Tuning an antibody Fv against an Autolykiviridae acyl-CoA N-acyltransferase

A tryptophan on a β-strand was the landmark of this site, with hydrophobic residues around it and a helix alongside. The target was an acyl-CoA N-acyltransferase from Autolykiviridae, possibly just one domain of it. All structures and binding effects described here were computed, not measured.

Target sequence: MIGLIPWSDKAEAGLIVSAGADMAIIREQVENGIAQLWQYSADTGGGYIVTRIDQAGSGPELVIVLGEGRGLHDVVPQFIEAAQSLNIKSIRTHVKRQGLIRMYARHGFEVDEYVLRWK

Starting Fv: VH: EVQLQQSGAELVKAGASVKLSCPASGLTTNSYDMHWVKQRPEQGLEWIGRIDPSDGDTKFDPKFQGKATITADTSSNTAYLQLSSLTSEDTAVYYCARWTLFAIDYWGQGTTLTVSS VL: DIQMTQSSSSFSVSLGDRVTITCKATEDVRKNVAWYQQKPGSAPRLLISGASLLATGVPSRFSGSGSGKDYTLSITSLQTEDVATYYCQQYGTDEYTFGGGTKLEIK

Modelled complex:
């Protein structure tokens, strides 16, 4: 089960780790419709996902901005089918953990770039 | 490819009940919500409700509370709409539809229900 | 309850026209608006979701825009196959409300 929800204090609490310092920006993007907030349930738990659709030179791209919780694997296919229905050219996500890379790879995602950051 | 092949036309007496079916084929997952939509002759679309087939969770437009029941059978990938205490106001085409996060992307062909007195 | 109002129930149009159909929500729906086309005797067809995102297979003469409570569907260079009824739908709440529809008719 996955559903679009408005921003709430409960959702904010559920995204604390993944959003980190960006919480205020992400909340603003959801509240003004730039991003979408989803709540999902799976057999082993549930969680929250934030998505955004970016306009790239090659066309629209669905960005999985954040995901926090358990059972994300069960809902990735729904985002893929939605992208196919809506002429979305690609789906992008930013992951740090090898386990997530392997999980997305089962759904046909490939590693594209590495992020380098100077502080 | 997803196909929603709704049951055939129904002619039913006022006061009775009817159960409409929407078997789906071509699903890669059965976790998408299934919606039911009413359209009276020469009128607009009315949302009835939806079901999450994975756990049976439902939501209805308040005007269909007590009139409509939505169920799903995951073993046959079939959603059902049951309408009770039929009146002439229930004469309509009823669509099942798959909700794909941002929209309905597949519609059934519709089932025409005619309620006779 | 969020209501969706399409202010015109019909338009009389000519081939090649630019047509704009409006839809107003009673509450801010944060761009959670879809547009559907329905031809006589057929089920509806998705045109646009997310207020402006064109569905796969829909001609580029269709476009959508809007934010807050106010949303539009535009058709440039109207074709004969565009004669249909158009519905907006909000999905910003759990009630998935449709607008009343706007029918296009050729003069």
């Amino acid at each position: 089960m996955i559903g679009l929800i408005p921003w709430s204090d409960k959702a904010e609490a559920g995204l604390i780790v993944s959003a980190g310092a960006d919480m205020a920006i992400i909340r603003e993007q959801v509240e003004n419709g730039i991003a979408q907030l989803w709540q999902y349930s799976a057999d082993t738990g549930g969680g929250y996902i934030v998505t955004r659709i970016d306009q790239a030179g090659s066309g629209p791209e669905l960005v999985i901005v954040l995901g926090e919780g358990r059972g994300l694997h069960d809902v990735v296919p729904q985002f893929i089918e939605a992208a196919q229905s809506l002429n979305i050219k690609s789906i992008r996500t930013h992951v740090k953990r090898q386990g997530l890379i392997r999980m997305y790879a089962r759904h046909g995602f490939e590693v594209d770039e590495y992020v380098l950051r100077w502080k | 490819e997803v196909q929603l092949q709704q049951s055939g036309a129904e002619l039913v007496k006022a006061g009775a009940s009817v159960k409409l079916s929407c078997p789906a084929s071509g699903l890669t997952t059965n976790s998408y919500d299934m919606h039911w939509v009413k359209q009276r002759p020469e009128q607009g679309l009315e949302w009835i409700g939806r079901i999450d087939p994975s756990d049976g969770d439902t939501k209805f437009d308040p005007k269909f509370q007590g009139k409509a029941t939505i169920t799903a059978d995951t073993s046959s990938n079939t959603a059902y709409l049951q309408l009770s205490s039929l009146t002439s106001e229930d004469t309509a085409v009823y669509y099942c539809a798959r909700w794909t996060l941002f929209a309905i992307d597949y519609w059934g062909q519709g089932t025409t229900l005619t309620v006779s007195s | 309850d969020i209501q969706m109002t399409q202010s015109s129930s019909s338009f009389s149009v000519s081939l090649g026209d630019r047509v704009t159909i409006t839809c107003k929500a009673t509450e801010d729906v944060r761009k959670n608006v879809a547009w559907y086309q329905q031809k006589p005797g057929s089920a509806p067809r998705l045109l646009i979701s997310g207020a402006s995102l064109l569905a796969t297979g829909v001609p580029s003469r269709f476009s959508g825009s809007g934010s807050g409570k106010d949303y539009t569907l535009s058709i440039t260079s109207l074709q004969t196959e565009d004669v249909a009824t158009y519905y907006c739908q909000q999905y910003g709440t759990d009630e998935y409300t449709f607008g009343g529809g706007t029918k296009l008719e050729i003069k």

HC and LC mark the antibody's heavy and light chains, each numbered sequentially. In the starting model, HC L101 and F102 lay against that tryptophan, target W38. HC T28, Y32 and R98 made polar contacts with target E81 on the helix, and LC T56 met the helix's end. Each step was compared with the baseline, meaning the best design up to that point.

1. HC D52I + L101Y was predicted to weaken binding drastically. HC D52 had rested against target M1, while HC L101, in CDR-H3, had nestled among target I2, W38, Q78, F79 and A82. The variant could not be placed reliably on the target. A tyrosine may have been too large for that hydrophobic hollow, but the two mutations could not be judged separately. Neither was kept.

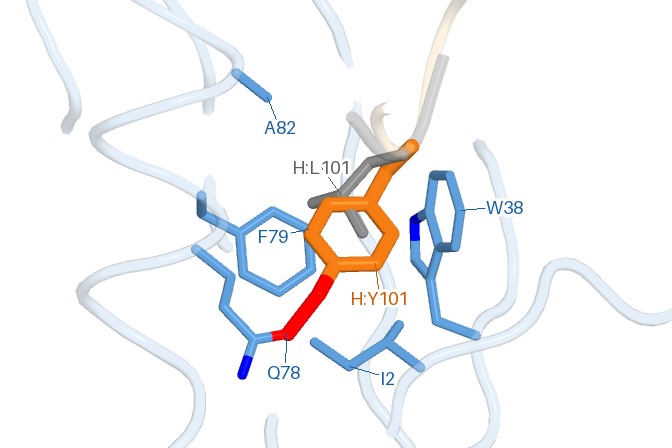
HC L101Y beside target I2, W38, Q78, F79 and A82, with the old side chain gray, the new one orange and target residues blue. These views use one predicted model apiece and draw its polar contacts as dashes; the text follows the consensus of the predictions, so the two can differ.

2. For LC L54E, the predicted change in binding was essentially nil. This CDR-L2 position only grazed target L86 and N87, whether it held leucine or glutamate. The new charge presumably stayed in solvent, where it cost little and gained little. The baseline stood.

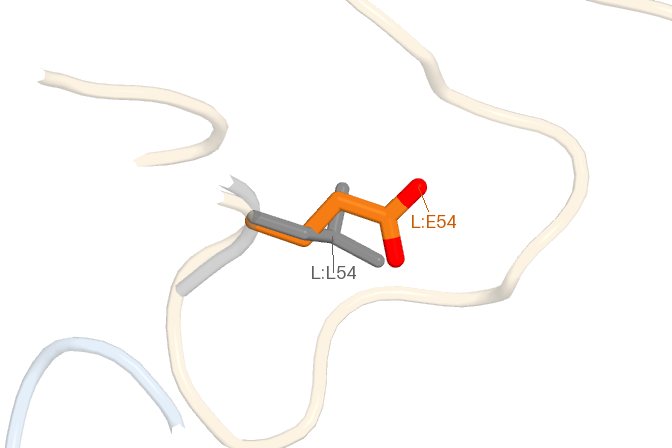
LC L54E, with no target residue near enough to draw.

3. In the modelling, HC L101E appeared to compromise binding severely. The leucine's contacts with target I2, W38, F79 and their neighbours gave way to a complex with no trustworthy arrangement. Burying a carboxylate means stripping away its water, and this hollow probably offered nothing in return. The leucine stayed.

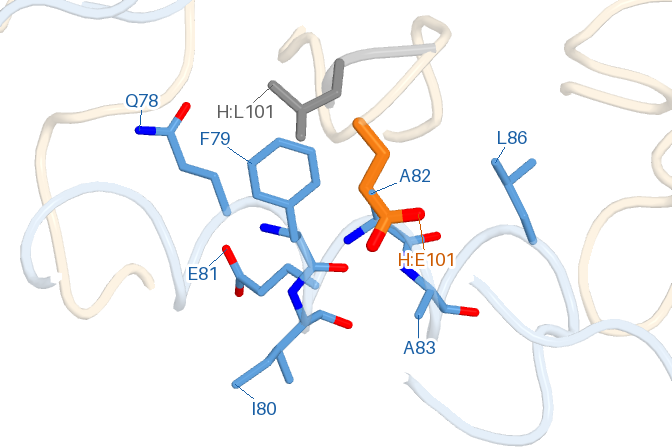
HC L101E, with the variant laid onto the earlier design's pose, near target Q78, F79, I80, E81, A82, A83 and L86.

4. By the model's reckoning, the LC G92N variant was a stronger binder than the baseline. Neither residue at this CDR-L3 position touched the target consistently. Elsewhere, LC R30 gained a hydrogen bond to the backbone of target V30, and HC L101 lost its contact with target Q78. Replacing a flexible glycine may have steadied the light-chain loops, though any such effect was indirect. This became the baseline.

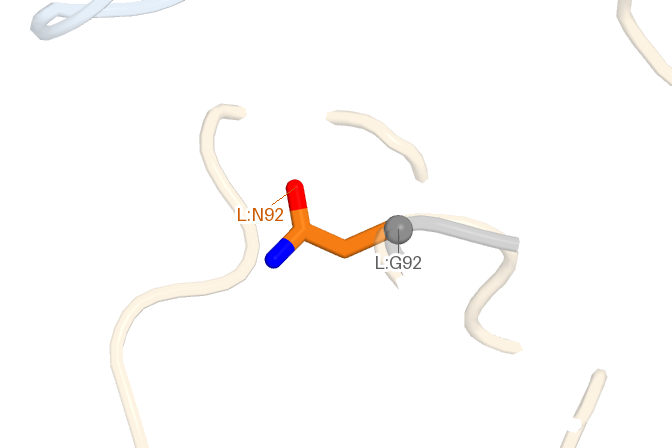
LC G92N, with no target residue within drawing range.

5. LC T56I came with a predicted loss of affinity. The CDR-L2 threonine had hydrogen-bonded to the backbone of target Q84, S85 and N87, and had also made a backbone-to-backbone bond with S85. Isoleucine merely leaned on S85 and N87. A helix end exposes carbonyls that a hydroxyl can satisfy and a hydrocarbon cannot, which likely explained the loss. The mutation was dropped.

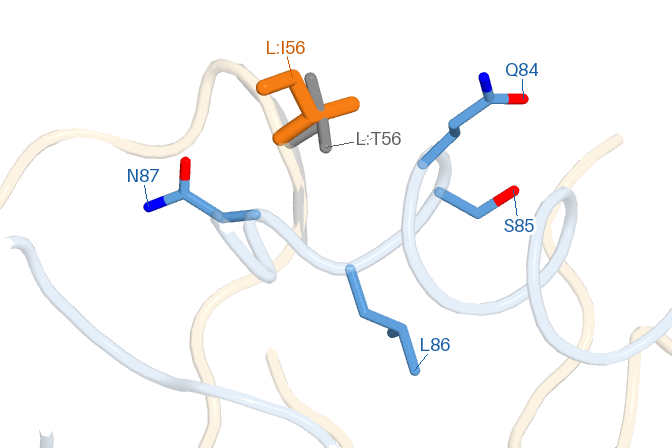
LC T56I next to target Q84, S85, L86 and N87.

6. Versus the baseline, HC S31D was predicted to bind worse. The CDR-H1 serine had sat against target Q78, which the aspartate hardly reached. HC Y32 regained a hydrogen bond to target E81 and HC L101 its contact with Q78, but these did not compensate. An extra negative charge near the acidic E81 may have been unwelcome. Serine was retained.

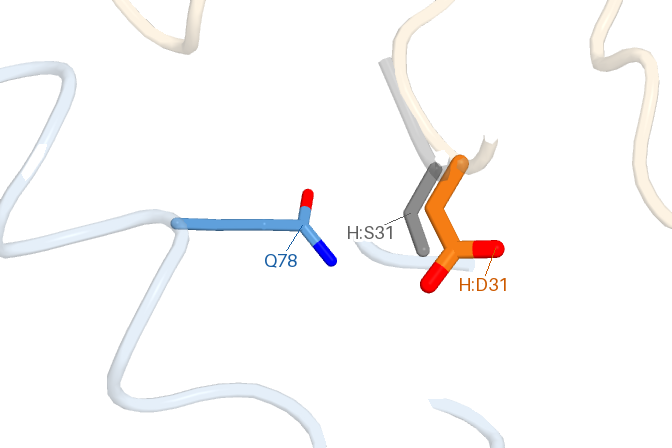
HC S31D and target Q78.

7. HC Y32F + D52N was predicted to leave binding about unchanged. Phenylalanine kept the ring's contacts with target Q78 and E81 but gave up the hydrogen bond to the Q78 backbone. Asparagine touched target M1 as aspartate had. HC L101 also picked up target Q78, and LC S49 reached target L86. The hydroxyl and the charge both looked dispensable, although opposing effects could have cancelled. The pair was not adopted.

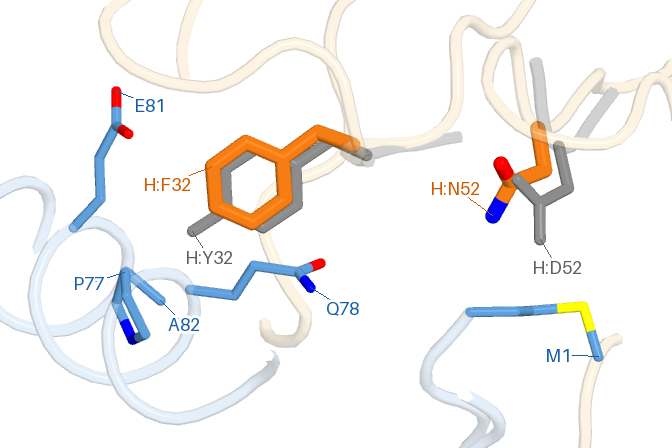
HC Y32F + D52N with target M1, P77, Q78, E81 and A82.

8. For HC L101I, the computed change in binding was a decrease. Isoleucine met the same target residues as leucine: I2, W38, F79 and A82. However, the neighbouring HC F102 lost contact with target Q36, while HC Y32 gained a hydrogen bond to target E81. Branching closer to the backbone may have nudged the loop, suggesting that shape mattered here as well as hydrophobicity. Leucine stayed again.

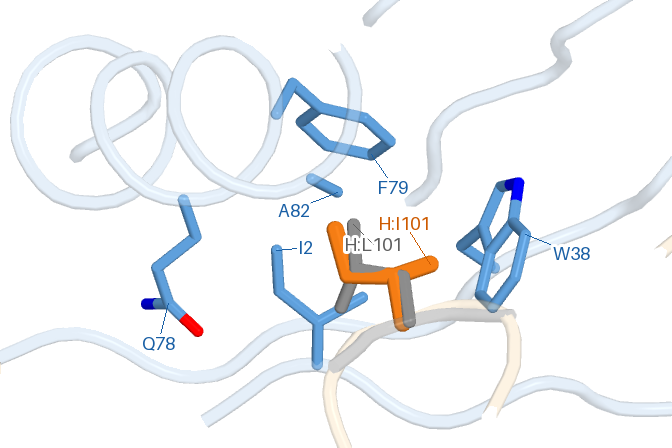
HC L101I among target I2, W38, Q78, F79 and A82.

9. In the modelling, HC D52Y + LC K31N appeared to boost binding. The CDR-H2 tyrosine lay against target M1, as aspartate had, and an aromatic ring is plausibly a better partner for methionine. In CDR-L1, lysine had skimmed target G33, and asparagine skimmed both target N32 and G33. HC T100 also gained a hydrogen bond to the backbone of target A82, and HC L101 recovered target Q78. Both mutations entered the baseline, with their individual contributions unresolved.

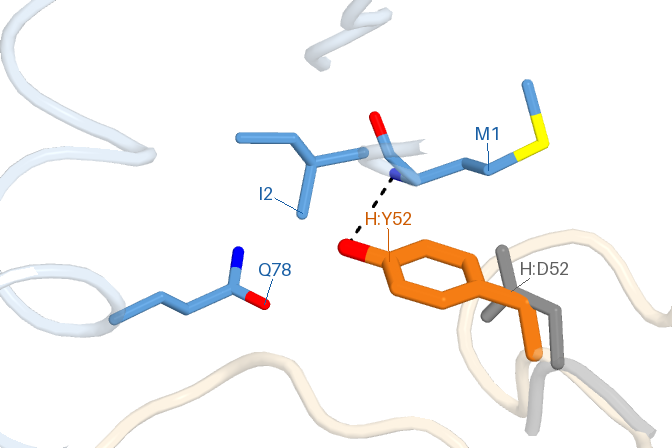
HC D52Y near target M1, I2 and Q78.

10. The HC T29Y variant was reckoned by the model to be about as good a binder as the baseline. The CDR-H1 threonine had touched target P77 and hydrogen-bonded to target E81, whereas tyrosine found no lasting contact. HC T28 lost its bond to E81 and HC T100 its hold on target A82, while HC Y32 gained both packing and a hydrogen bond with E81. The polar partners of E81 seemed able to stand in for one another. The baseline did not move.

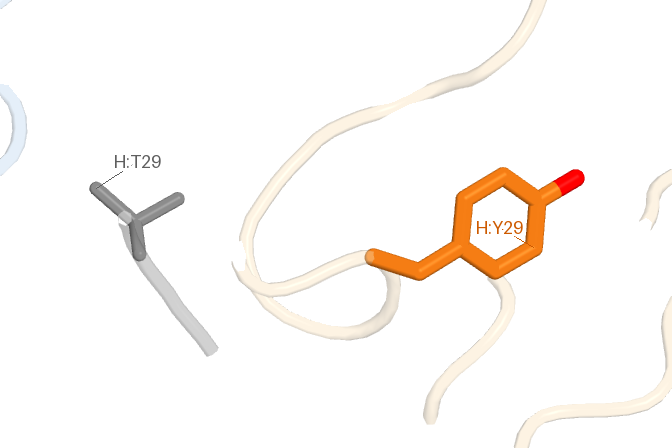
HC T29Y, with the old binder laid onto the new pose and no target residue close enough to show.

11. HC T100Y brought a large predicted loss of affinity. The CDR-H3 threonine had touched target A82 and bonded to its backbone. Tyrosine spread across target Q78, E81 and A82 and hydrogen-bonded to E81. Meanwhile, HC F102 lost target Q36, and HC D105 lost both its packing and its hydrogen bond with target S85. Despite its extra contacts, the rigid ring may have pushed the loop out of position. It was discarded.

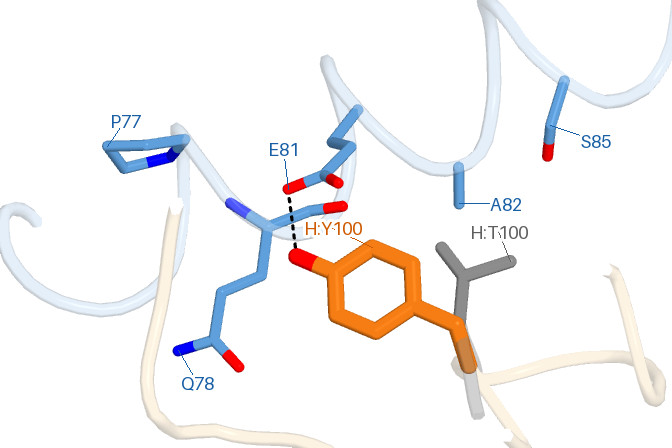
HC T100Y against target P77, Q78, E81, A82 and S85.

12. Relative to the baseline, LC T56H + N92I was expected to bind far worse. LC T56 had supplied the hydrogen bonds at the helix end, while LC N92 had only brushed target L4. No dependable binding mode emerged for the variant. Losing the threonine was a reasonable suspect given step 5, but the second mutation could also have contributed. Neither was carried forward.

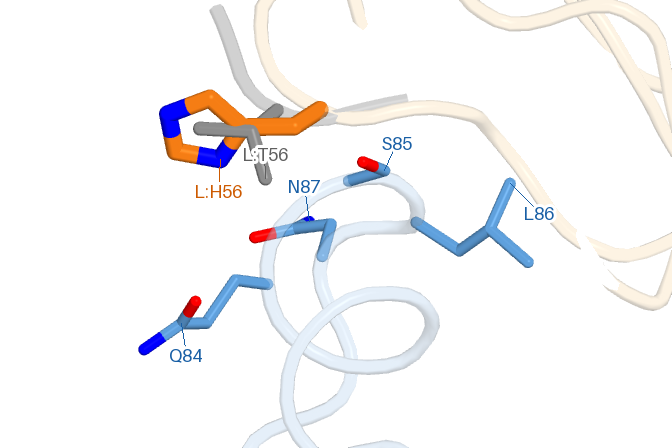
LC T56H beside target Q84, S85, L86 and N87.

13. HC T100L was predicted to strengthen binding. Leucine surrendered the hydrogen bond to the backbone of target A82 but extended the packing to target Q78 and E81. The only loss elsewhere was the packing of HC D105 against target S85. Leucine covered the same three helix residues as the tyrosine of step 11, so its smaller, more flexible side chain probably fitted with less strain. This became the baseline.

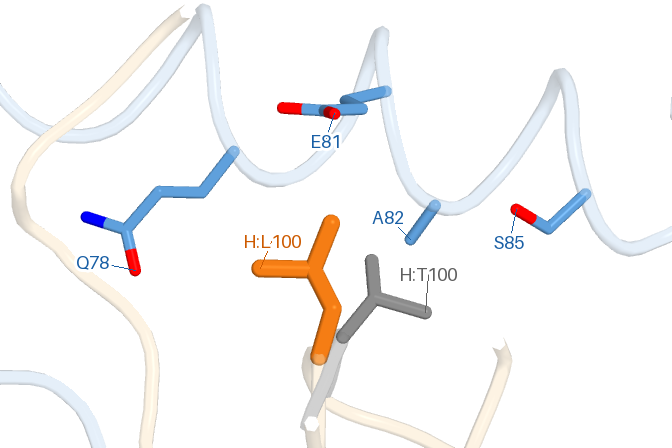
HC T100L with target Q78, E81, A82 and S85.

14. For HC L100F + LC Y91M, the predicted change in binding was a steep decrease. HC L100 had covered target Q78, E81 and A82, and LC Y91 in CDR-L3 had rested on target L4. The variant settled into no convincing complex. The result echoed the earlier aromatic at HC position 100, although removing the light-chain ring could equally have been responsible. Both mutations were set aside.

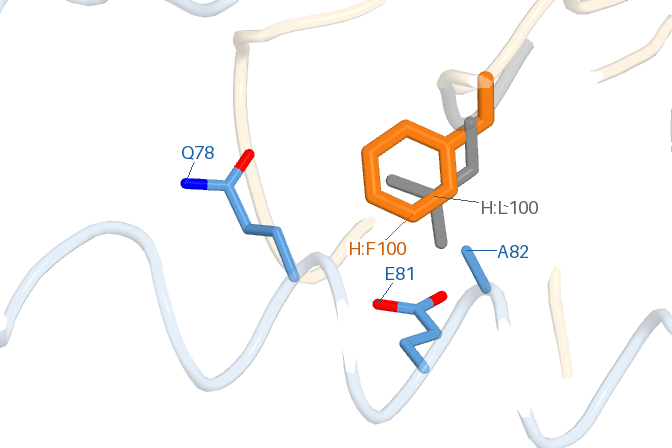
HC L100F next to target Q78, E81 and A82.

15. HC T29Y, now on the newer baseline, appeared roughly neutral for predicted binding. Here the threonine scarcely reached target Q78 and E81, and the tyrosine made real contact with target P77 and E81. Across the interface, LC L53 lost target L86 and I88, and LC T56 lost its packing on target N87. The gains and losses may have balanced. The mutation was not kept.

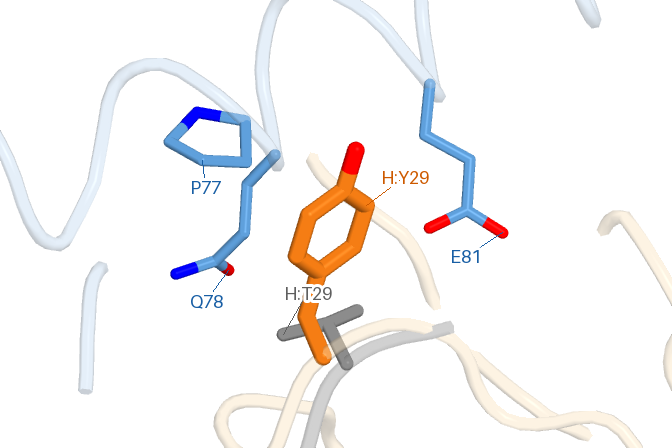
HC T29Y near target P77, Q78 and E81.

The best design was the one from step 13, carrying HC D52Y + T100L and LC K31N + G92N. It was predicted to bind far better than the starting Fv, with a confidently modelled interface. In that model, HC Y52 also hydrogen-bonded to the backbone of target M1, and LC N31 to that of target G33.

Final Fv: VH: EVQLQQSGAELVKAGASVKLSCPASGLTTNSYDMHWVKQRPEQGLEWIGRIYPSDGDTKFDPKFQGKATITADTSSNTAYLQLSSLTSEDTAVYYCARWLLFAIDYWGQGTTLTVSS VL: DIQMTQSSSSFSVSLGDRVTITCKATEDVRNNVAWYQQKPGSAPRLLISGASLLATGVPSRFSGSGSGKDYTLSITSLQTEDVATYYCQQYNTDEYTFGGGTKLEIK

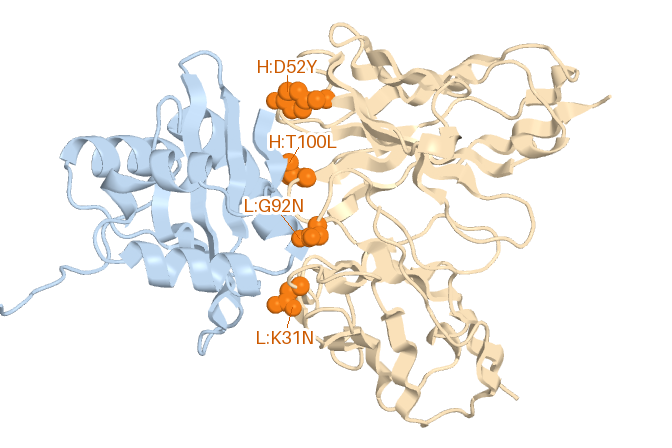
The whole final complex, with the target pale blue, the binder pale orange and the side chains that differ from the start as orange spheres.

For this target, the predictions favored a hydrophobic CDR-H3 of the right shape: leucine at HC 101 against target I2, W38 and F79, and leucine at HC 100 along the helix. They also favored threonine at LC 56 for the helix end, serine over aspartate at HC 31, and asparagine over glycine at LC 92. HC Y52 and LC N31 were supported only as a pair. HC F102 on target W38 and L86, and the salt bridge from HC R98 to target E81, persisted but were never tested by mutation. HC 29 and LC 54 tolerated the changes tried. The things to avoid were an acid or β-branching at HC 101, aromatic rings at HC 100 and possibly HC 101, and the loss of the hydroxyl at LC 56.